# Fitting a nanobody to a clostridial iron transport protein

How does a binder grip a surface where greasy side chains alternate with exposed backbone and charged groups? This site combines a loop rich in glycine and aliphatic residues with nearby strands and helices, where an aspartate lies close to arginines. Covering the hydrophobic parts is favorable, but any polar group buried along with them needs a partner to make up for the water it loses.

The target is a protein from Clostridia, probably involved in Fe2+ transport, and the sequence may represent one domain of it. Nothing here is measured: the structures and all effects on binding are computed predictions.

Target sequence: MLKKGGIVLPLSMLPPGKKAVVVDIIGGESIRRRLIDMGIVRGVEILVVKNDVGPLIVGVGEMRFALGFGMAQKILVEEL

Starting nanobody: QVQLVESGGGLVQAGGSLRLSCAASGYTSSIYQMGWFRQAPGKEREGVAAMSMSSGRTLYADSVKGRFTISRDKGKNTVYLQMDSLKPEDTATYYCAALKRLRSGSFEIQWGQGTQVTVSS

A model of the two together, with the target as the first chain:
Amino acid sequence: MLKKGGIVLPLSMLPPGKKAVVVDIIGGESIRRRLIDMGIVRGVEILVVKNDVGPLIVGVGEMRFALGFGMAQKILVEEL
Amino acid sequence: QVQLVESGGGLVQAGGSLRLSCAASGYTSSIYQMGWFRQAPGKEREGVAAMSMSSGRTLYADSVKGRFTISRDKGKNTVYLQMDSLKPEDTATYYCAALKRLRSGSFEIQWGQGTQVTVSS
């Protein structure tokens, strides 16, 4: 749930080791469907595992995914 | 409908400072948050700083912490980015962004036209 007055940012801005909750996905049906297949939907907690060079590596539960920066920028989150 | 007008970009030597401003007009009651992004040639657009318009809470990219400060005028939808200790790596087009919360609860990003910041060595 979005906290009142909390900061919403693209997932691509979170440093490694940070956890966040998905608050929205900015994009069309194709992008939303691909993210749903990864378990990335509103309300889901994401861990940023790596975000320094190359794709973001994120965690959803015990699963790990590589996200391109373009896709990661479409995932709006609130840092925990 | 929201319109964003950026100003304050330019050419500056390394170690110098610049202050960017962004004035929002139109249906500004929809604005949840304002912030700054930047894009260097050949790179992805990246977030720099953000501020909640209701709480005043801020967040910065690690690469600019301690050097850049986002601020606003009280009661107005004008935000500023004070950029100190500038480095050549800060050279980019800087975009103001307004994060609008729609009545549906979804978000929409309004972008400014961008202002060029060039930091020479």
């Amino acid at each position: 749930m979005l906290k009142k007055g909390g900061i919403v940012l693209p997932l691509s801005m979170l440093p490694p080791g940070k956890k966040a909750v998905v608050v929205d996905i900015i994009g069309g049906e194709s992008i939303r469907r691909r993210l749903i297949d990864m378990g990335i939907v509103r309300g889901v907690e994401i861990l940023v595992v790596k975000n320094d060079v190359g794709p973001l590596i994120v965690g959803v539960g015990e699963m790990r995914f590589a996200l391109g920066f373009g896709m990661a920028q479409k995932i709006l989150v609130e840092e925990l | 409908q929201v319109q964003l007008v950026e100003s304050g970009g330019g050419l500056v030597q390394a170690g110098g400072s610049l202050r960017l401003s962004c004035a929002a007009s139109g249906y500004t009651s929809s604005i949840y948050q304002m912030g700054w992004f930047r894009q260097a040639p050949g790179k992805e657009r990246e977030g720099v700083a953000a501020m909640s318009m209701s709480s005043g809470r801020t967040l910065y990219a690690d690469s600019v912490k301690g050097r850049f400060t986002i601020s606003r005028d009280k009661g107005k939808n004008t935000v500023y980015l004070q950029m100190d200790s500038l480095k050549p790596e800060d050279t980019a087009t800087y975009y103001c962004a307004a994060l609008k919360r729609l009545r549906s609860g979804s978000f929409e990003i309004q972008w400014g036209q961008g202002t060029q910041v060039t930091v020479s060595s």

Numbering runs sequentially along each chain, without an antibody scheme. Each candidate is made from, and compared with, the best design so far, and only improvements carry forward.

## 1. What does R101V do at the edge of the interface?

R101, in the binder's CDR3, only grazes target L2. Valine shortens the side chain and removes its charge.

Prediction: This candidate is expected to be a weaker binder. It has no reliable pose, and so faint an original contact does not explain the loss.

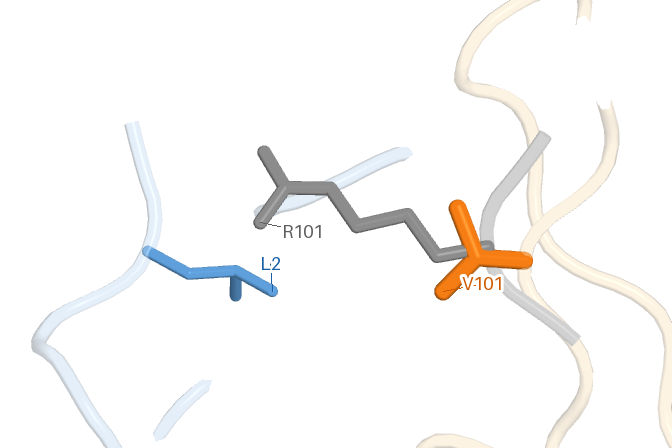
R101V beside target L2, with the old side chain in gray, the new one in orange and the target in blue. These views use one predicted model apiece and draw its polar contacts as dashes; the text counts only contacts that most of the models share.

## 2. How does Y32D affect CDR1?

Binder Y32 rests against target L2, G6 and V8 and hydrogen bonds to the backbone of K3 and G6.

Prediction: The replacement is predicted to diminish binding sharply, and the pose becomes uncertain. A short, charged aspartate probably cannot cover the hydrophobic loop or reach the same backbone groups.

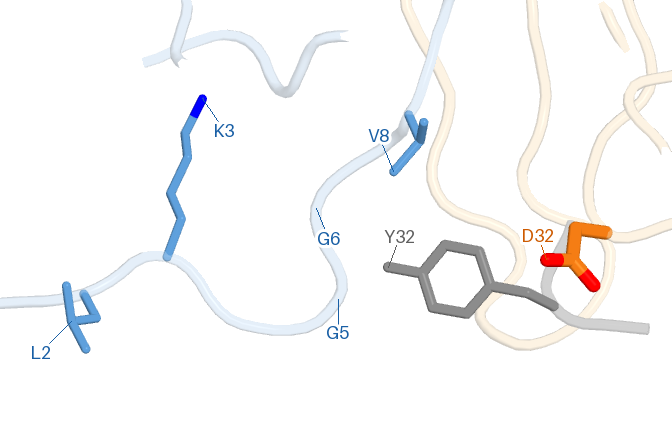
Y32D with target L2, K3, G5, G6 and V8.

## 3. What follows from I109V?

In CDR3, binder I109 leans on target I26. Valine is similar but one carbon smaller.

Prediction: A weaker binder is expected. No dependable pose emerges, though a smaller side chain plausibly covers less of I26.

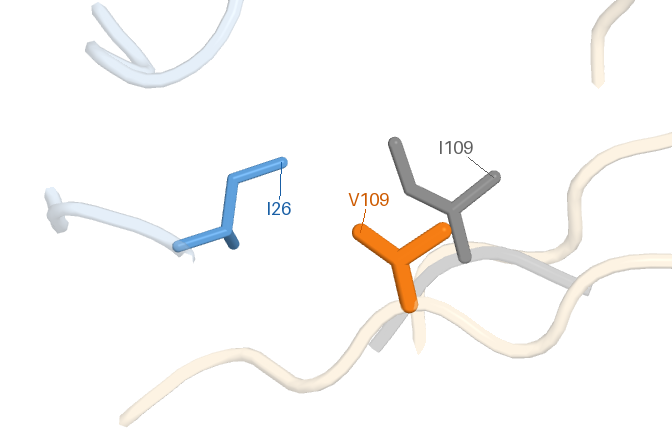
I109V next to target I26.

## 4. How does S52L fare in CDR2?

Binder S52 makes only glancing contact with target G5 and I7.

Prediction: Leucine is predicted to diminish binding. The complex cannot be placed with confidence; the extra bulk may crowd the target loop.

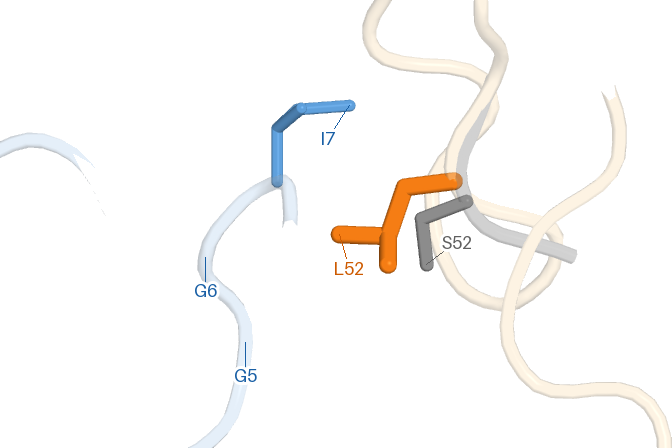
S52L alongside target G5, G6 and I7.

## 5. What does S106R do among mixed charges?

S106, in the binder's CDR3, brushes the target's acidic D24 and basic R42.

Prediction: Arginine is predicted to boost binding, and S106R is carried forward. R106 lies against D24 and forms a salt bridge with it. That pairing apparently outweighs repulsion from target R32 and R42 nearby.

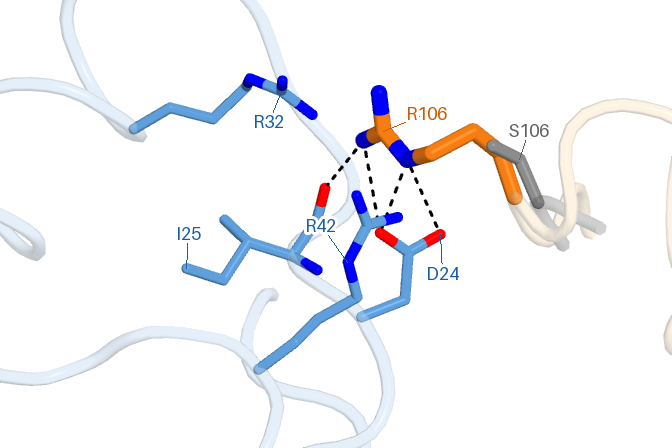
S106R with target D24, I25, R32 and R42.

## 6. Does M53S change anything?

Binder M53 sits in CDR2 and has no consistent contact with the target.

Prediction: Binding is expected to stay about the same, so methionine remains. Serine finds no steady partner either, which probably explains the indifference.

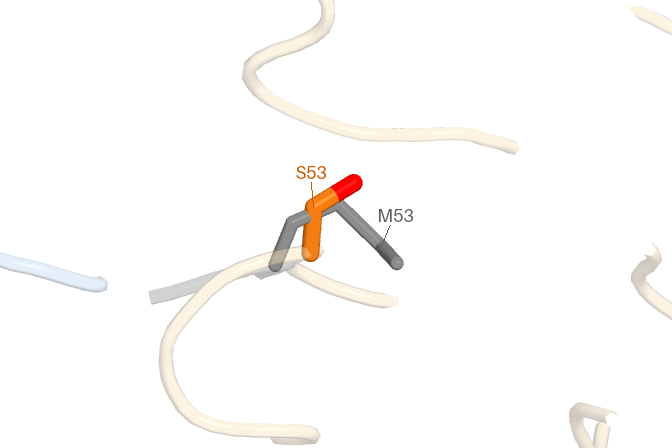
M53S, with no target residue close enough to be drawn.

## 7. How does I109Y fare?

Binder I109, which contacts target I26, now gives way to an aromatic ring bearing a hydroxyl.

Prediction: This candidate is expected to be a much stronger binder and becomes the best design so far. Y109 still rests on I26. Its longer, broader side chain may fit that surface better, but no new partner accounts for the size of the gain.

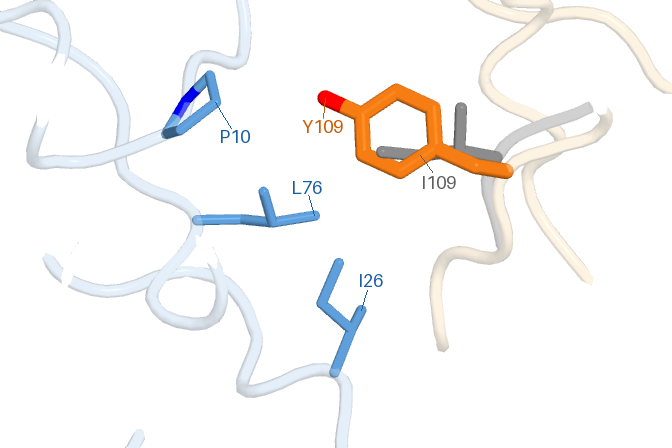
I109Y with target P10, I26 and L76.

## 8. What does Y109F reveal about the hydroxyl?

Binder Y109 lies against target I26. Phenylalanine keeps the ring and drops the hydroxyl.

Prediction: The replacement is predicted to diminish binding, so tyrosine stays. F109 also contacts I26. The hydroxyl therefore seems useful, perhaps because it suits a partly exposed position, though the contacts do not show why.

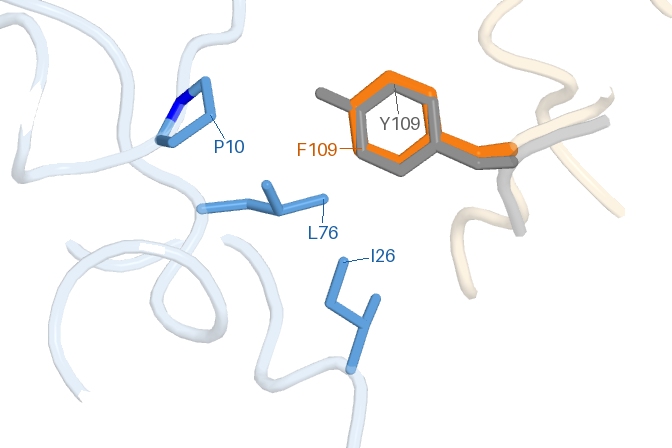
Y109F with target P10, I26 and L76.

## 9. What happens with R106I?

In the best design so far, binder R106 presses against target D24, forms a salt bridge with it and hydrogen bonds to the I25 backbone. Target R32 and R42 are close by.

Prediction: A much weaker binder is expected. I106 scarcely reaches D24, and losing both the polar bonds and the packing is the likely cause.

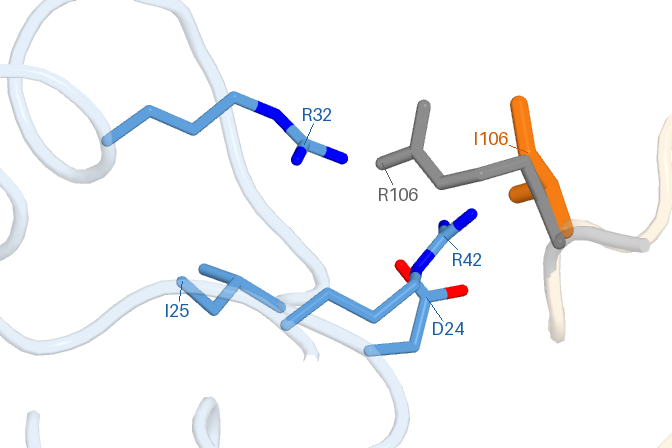
R106I among target D24, I25, R32 and R42.

## 10. What if R106E reverses the charge?

Binder R106 bonds to target D24 and the I25 backbone, but shares its positive charge with neighboring target R32 and R42.

Prediction: Glutamate is predicted to diminish binding, and arginine stays. E106 only skims D24, R32 and R42. The penalty is smaller than with isoleucine, possibly because weak attraction to the arginines offsets part of the loss.

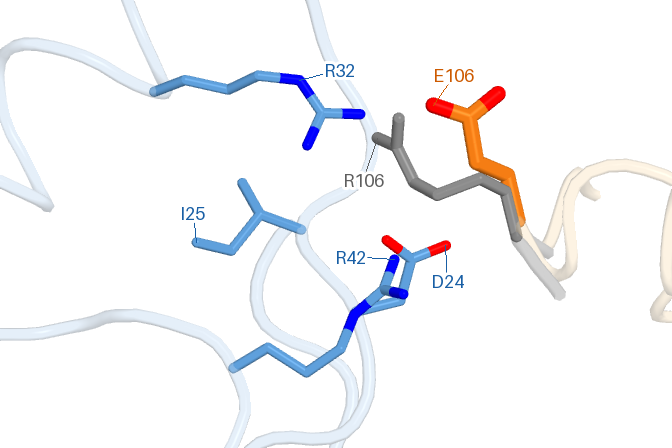
R106E among target D24, I25, R32 and R42.

## 11. How does the interface respond to Q33F?

Q33, in the binder's CDR1, nestles against target I7 and V8 and hydrogen bonds to the V8 backbone.

Prediction: This candidate is expected to be a far weaker binder. F33 contacts target I7 and L9, but its ring cannot make the hydrogen bond, and the pose shifts.

Binder Y32 gains a bond to the V8 backbone while leaving target L2. Binder F37 moves from target P10 to M13 and F69, and the backbone of binder R45 loses its bond to target Q73. This suggests that glutamine helps hold the whole interface in register.

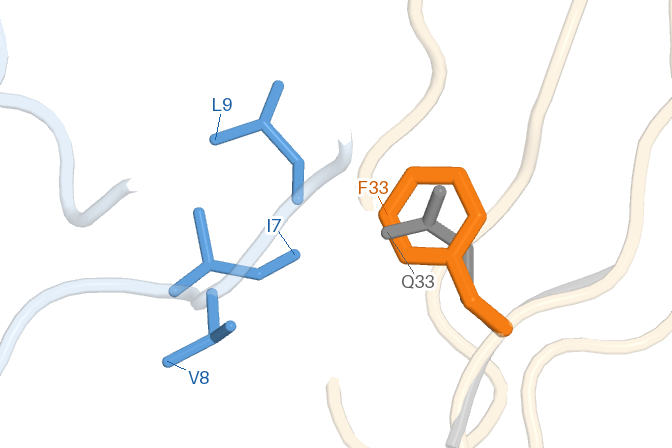
Q33F with target I7, V8 and L9, the old binder laid onto the new pose.

## 12. What does L99F do in CDR3?

Binder L99 sits against target V8. Phenylalanine is also hydrophobic, but larger and flatter.

Prediction: The replacement is predicted to diminish binding greatly. Without a trustworthy pose the cause is uncertain, but the ring may not fit the space beside V8.

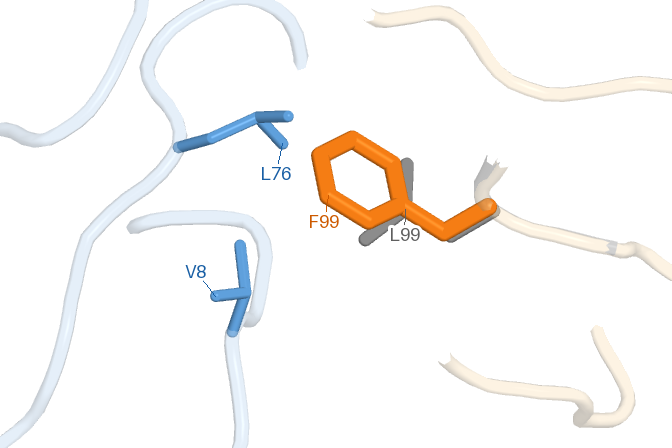
L99F with target V8 and L76, the variant laid onto the earlier design's pose.

## 13. How does Q33Y compare?

Binder Q33 touches target I7 and V8 and bonds to the V8 backbone. Tyrosine offers a ring with its own hydrogen bonding group.

Prediction: A far weaker binder is expected, with no well-defined pose. The hydroxyl probably sits too far out to stand in for the amide, and the ring may be too bulky.

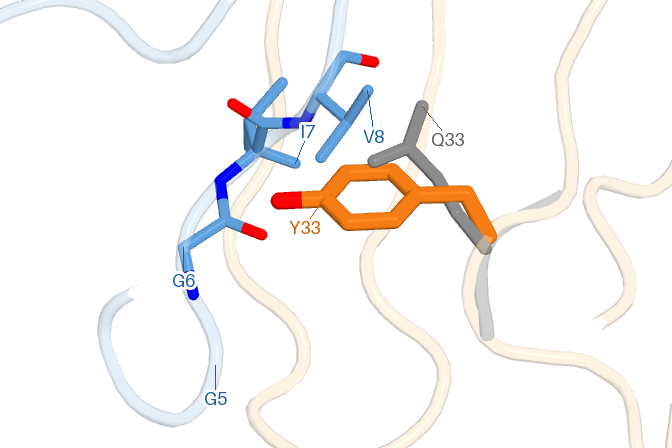
Q33Y with target G5, G6, I7 and V8, the variant laid onto the earlier design's pose.

## 14. What comes of A50W?

A50, in the binder's CDR2, has only marginal contact with target I7.

Prediction: Tryptophan is predicted to diminish binding, even though W50 reaches target I7, L9 and M13. The added contacts do not explain the result; accommodating so large a ring may cost more than they return.

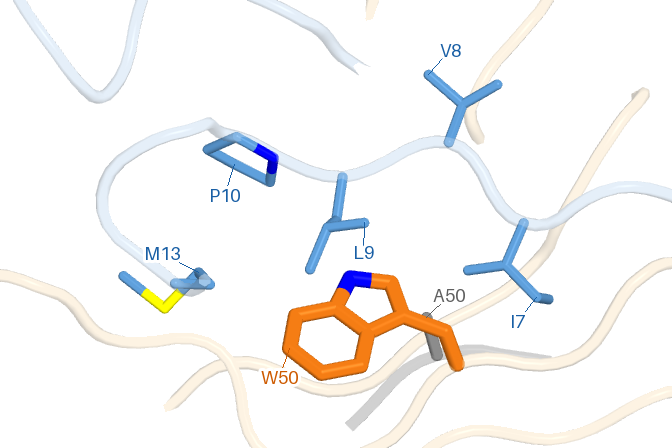
A50W with target I7, V8, L9, P10 and M13.

## 15. What is the effect of L59H?

Binder L59, also in CDR2, lies across target I7 and L9. Histidine introduces a polar ring.

Prediction: The replacement is predicted to boost binding and joins the best design so far. H59 gives up I7, keeps L9 and hydrogen bonds to the backbone of target M13, a likely source of the gain. Elsewhere, binder R101 replaces R106 as the positive charge close to target R42.

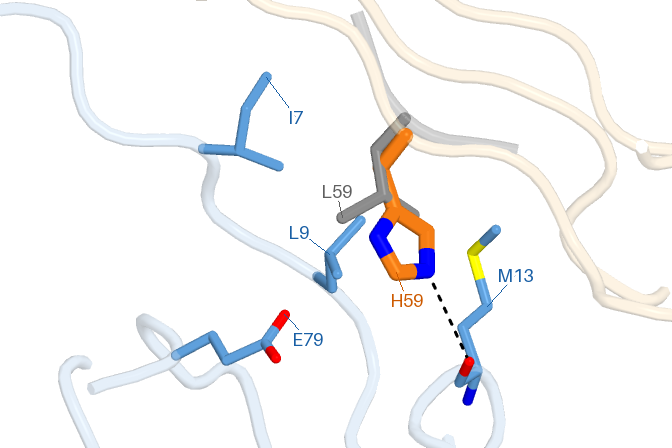
L59H with target I7, L9, M13 and E79.

## 16. What happens when Q33N shortens the amide?

Binder Q33 both contacts target I7 and V8 and bonds to the V8 backbone. Asparagine is one carbon shorter.

Prediction: Binding is expected to be essentially unchanged, so glutamine is retained. N33 loses the packing but keeps the hydrogen bond. Given the aromatic results, a compact side chain making this bond seems to be what matters.

Other adjustments may also balance out. Binder S52 switches its hydrogen bond from the backbone of target G5 to that of G6, while binder Y32 loses its hold on G6. Binder H59 gains packing against target M13, and binder L99 against target L76.

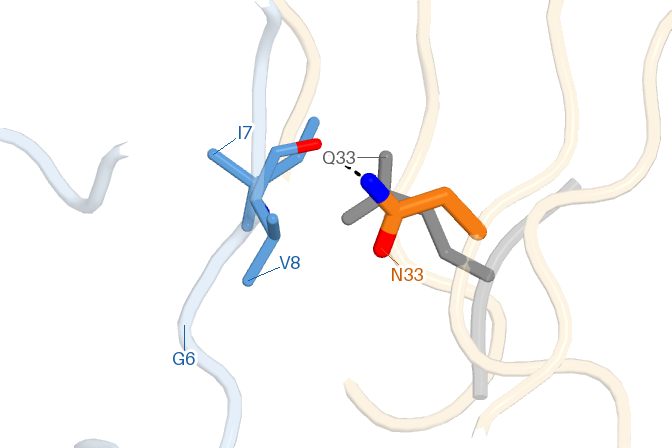
Q33N beside target G6, I7 and V8.

## The best design overall

The best design combines S106R, I109Y and L59H, and is expected to be a much stronger binder than the starting nanobody. Its interface is modelled with confidence.

Final sequence: QVQLVESGGGLVQAGGSLRLSCAASGYTSSIYQMGWFRQAPGKEREGVAAMSMSSGRTHYADSVKGRFTISRDKGKNTVYLQMDSLKPEDTATYYCAALKRLRSGRFEYQWGQGTQVTVSS

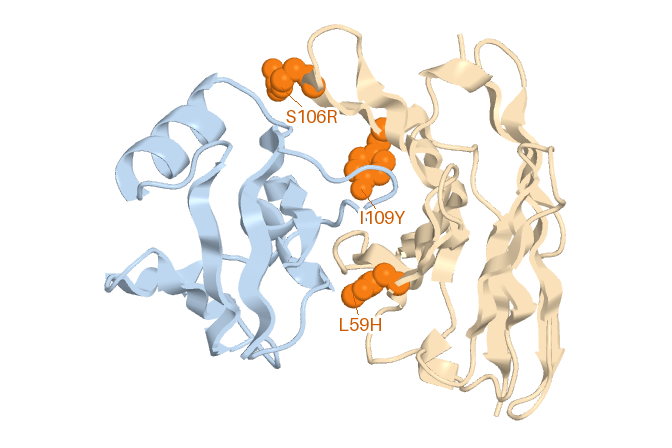
The whole final complex, with the target in pale blue, the binder in pale orange and the side chains changed from the start as orange spheres.

## What this target wants from a binder

Along the target's N-terminal loop, the predictions favor hydrophobic contact paired with hydrogen bonds to exposed backbone. Binder Y32 covers target L2, G6 and V8, an amide at binder position 33 bonds to the V8 backbone, and binder L99 supplies aliphatic contact with V8. Binder H59 both touches target L9 and bonds to the M13 backbone.

Around the target's D24 strand, they favor arginine at binder position 106 for the salt bridge, and tyrosine at 109 against target I26, ahead of phenylalanine, isoleucine or valine. Binder F107 spans target L2, V8, V23, D24 and L76, and the framework meets target P10, F69 and Q73, although no candidate tests those binder positions.

The predictions argue against aromatic rings at binder positions 33 and 99, aspartate at 32, leucine at 52, tryptophan at 50, valine at 101, and isoleucine or glutamate at 106. Extra bulk alone is an unreliable guide here: the favored side chains appear to fit the available space while giving the target's polar groups a partner.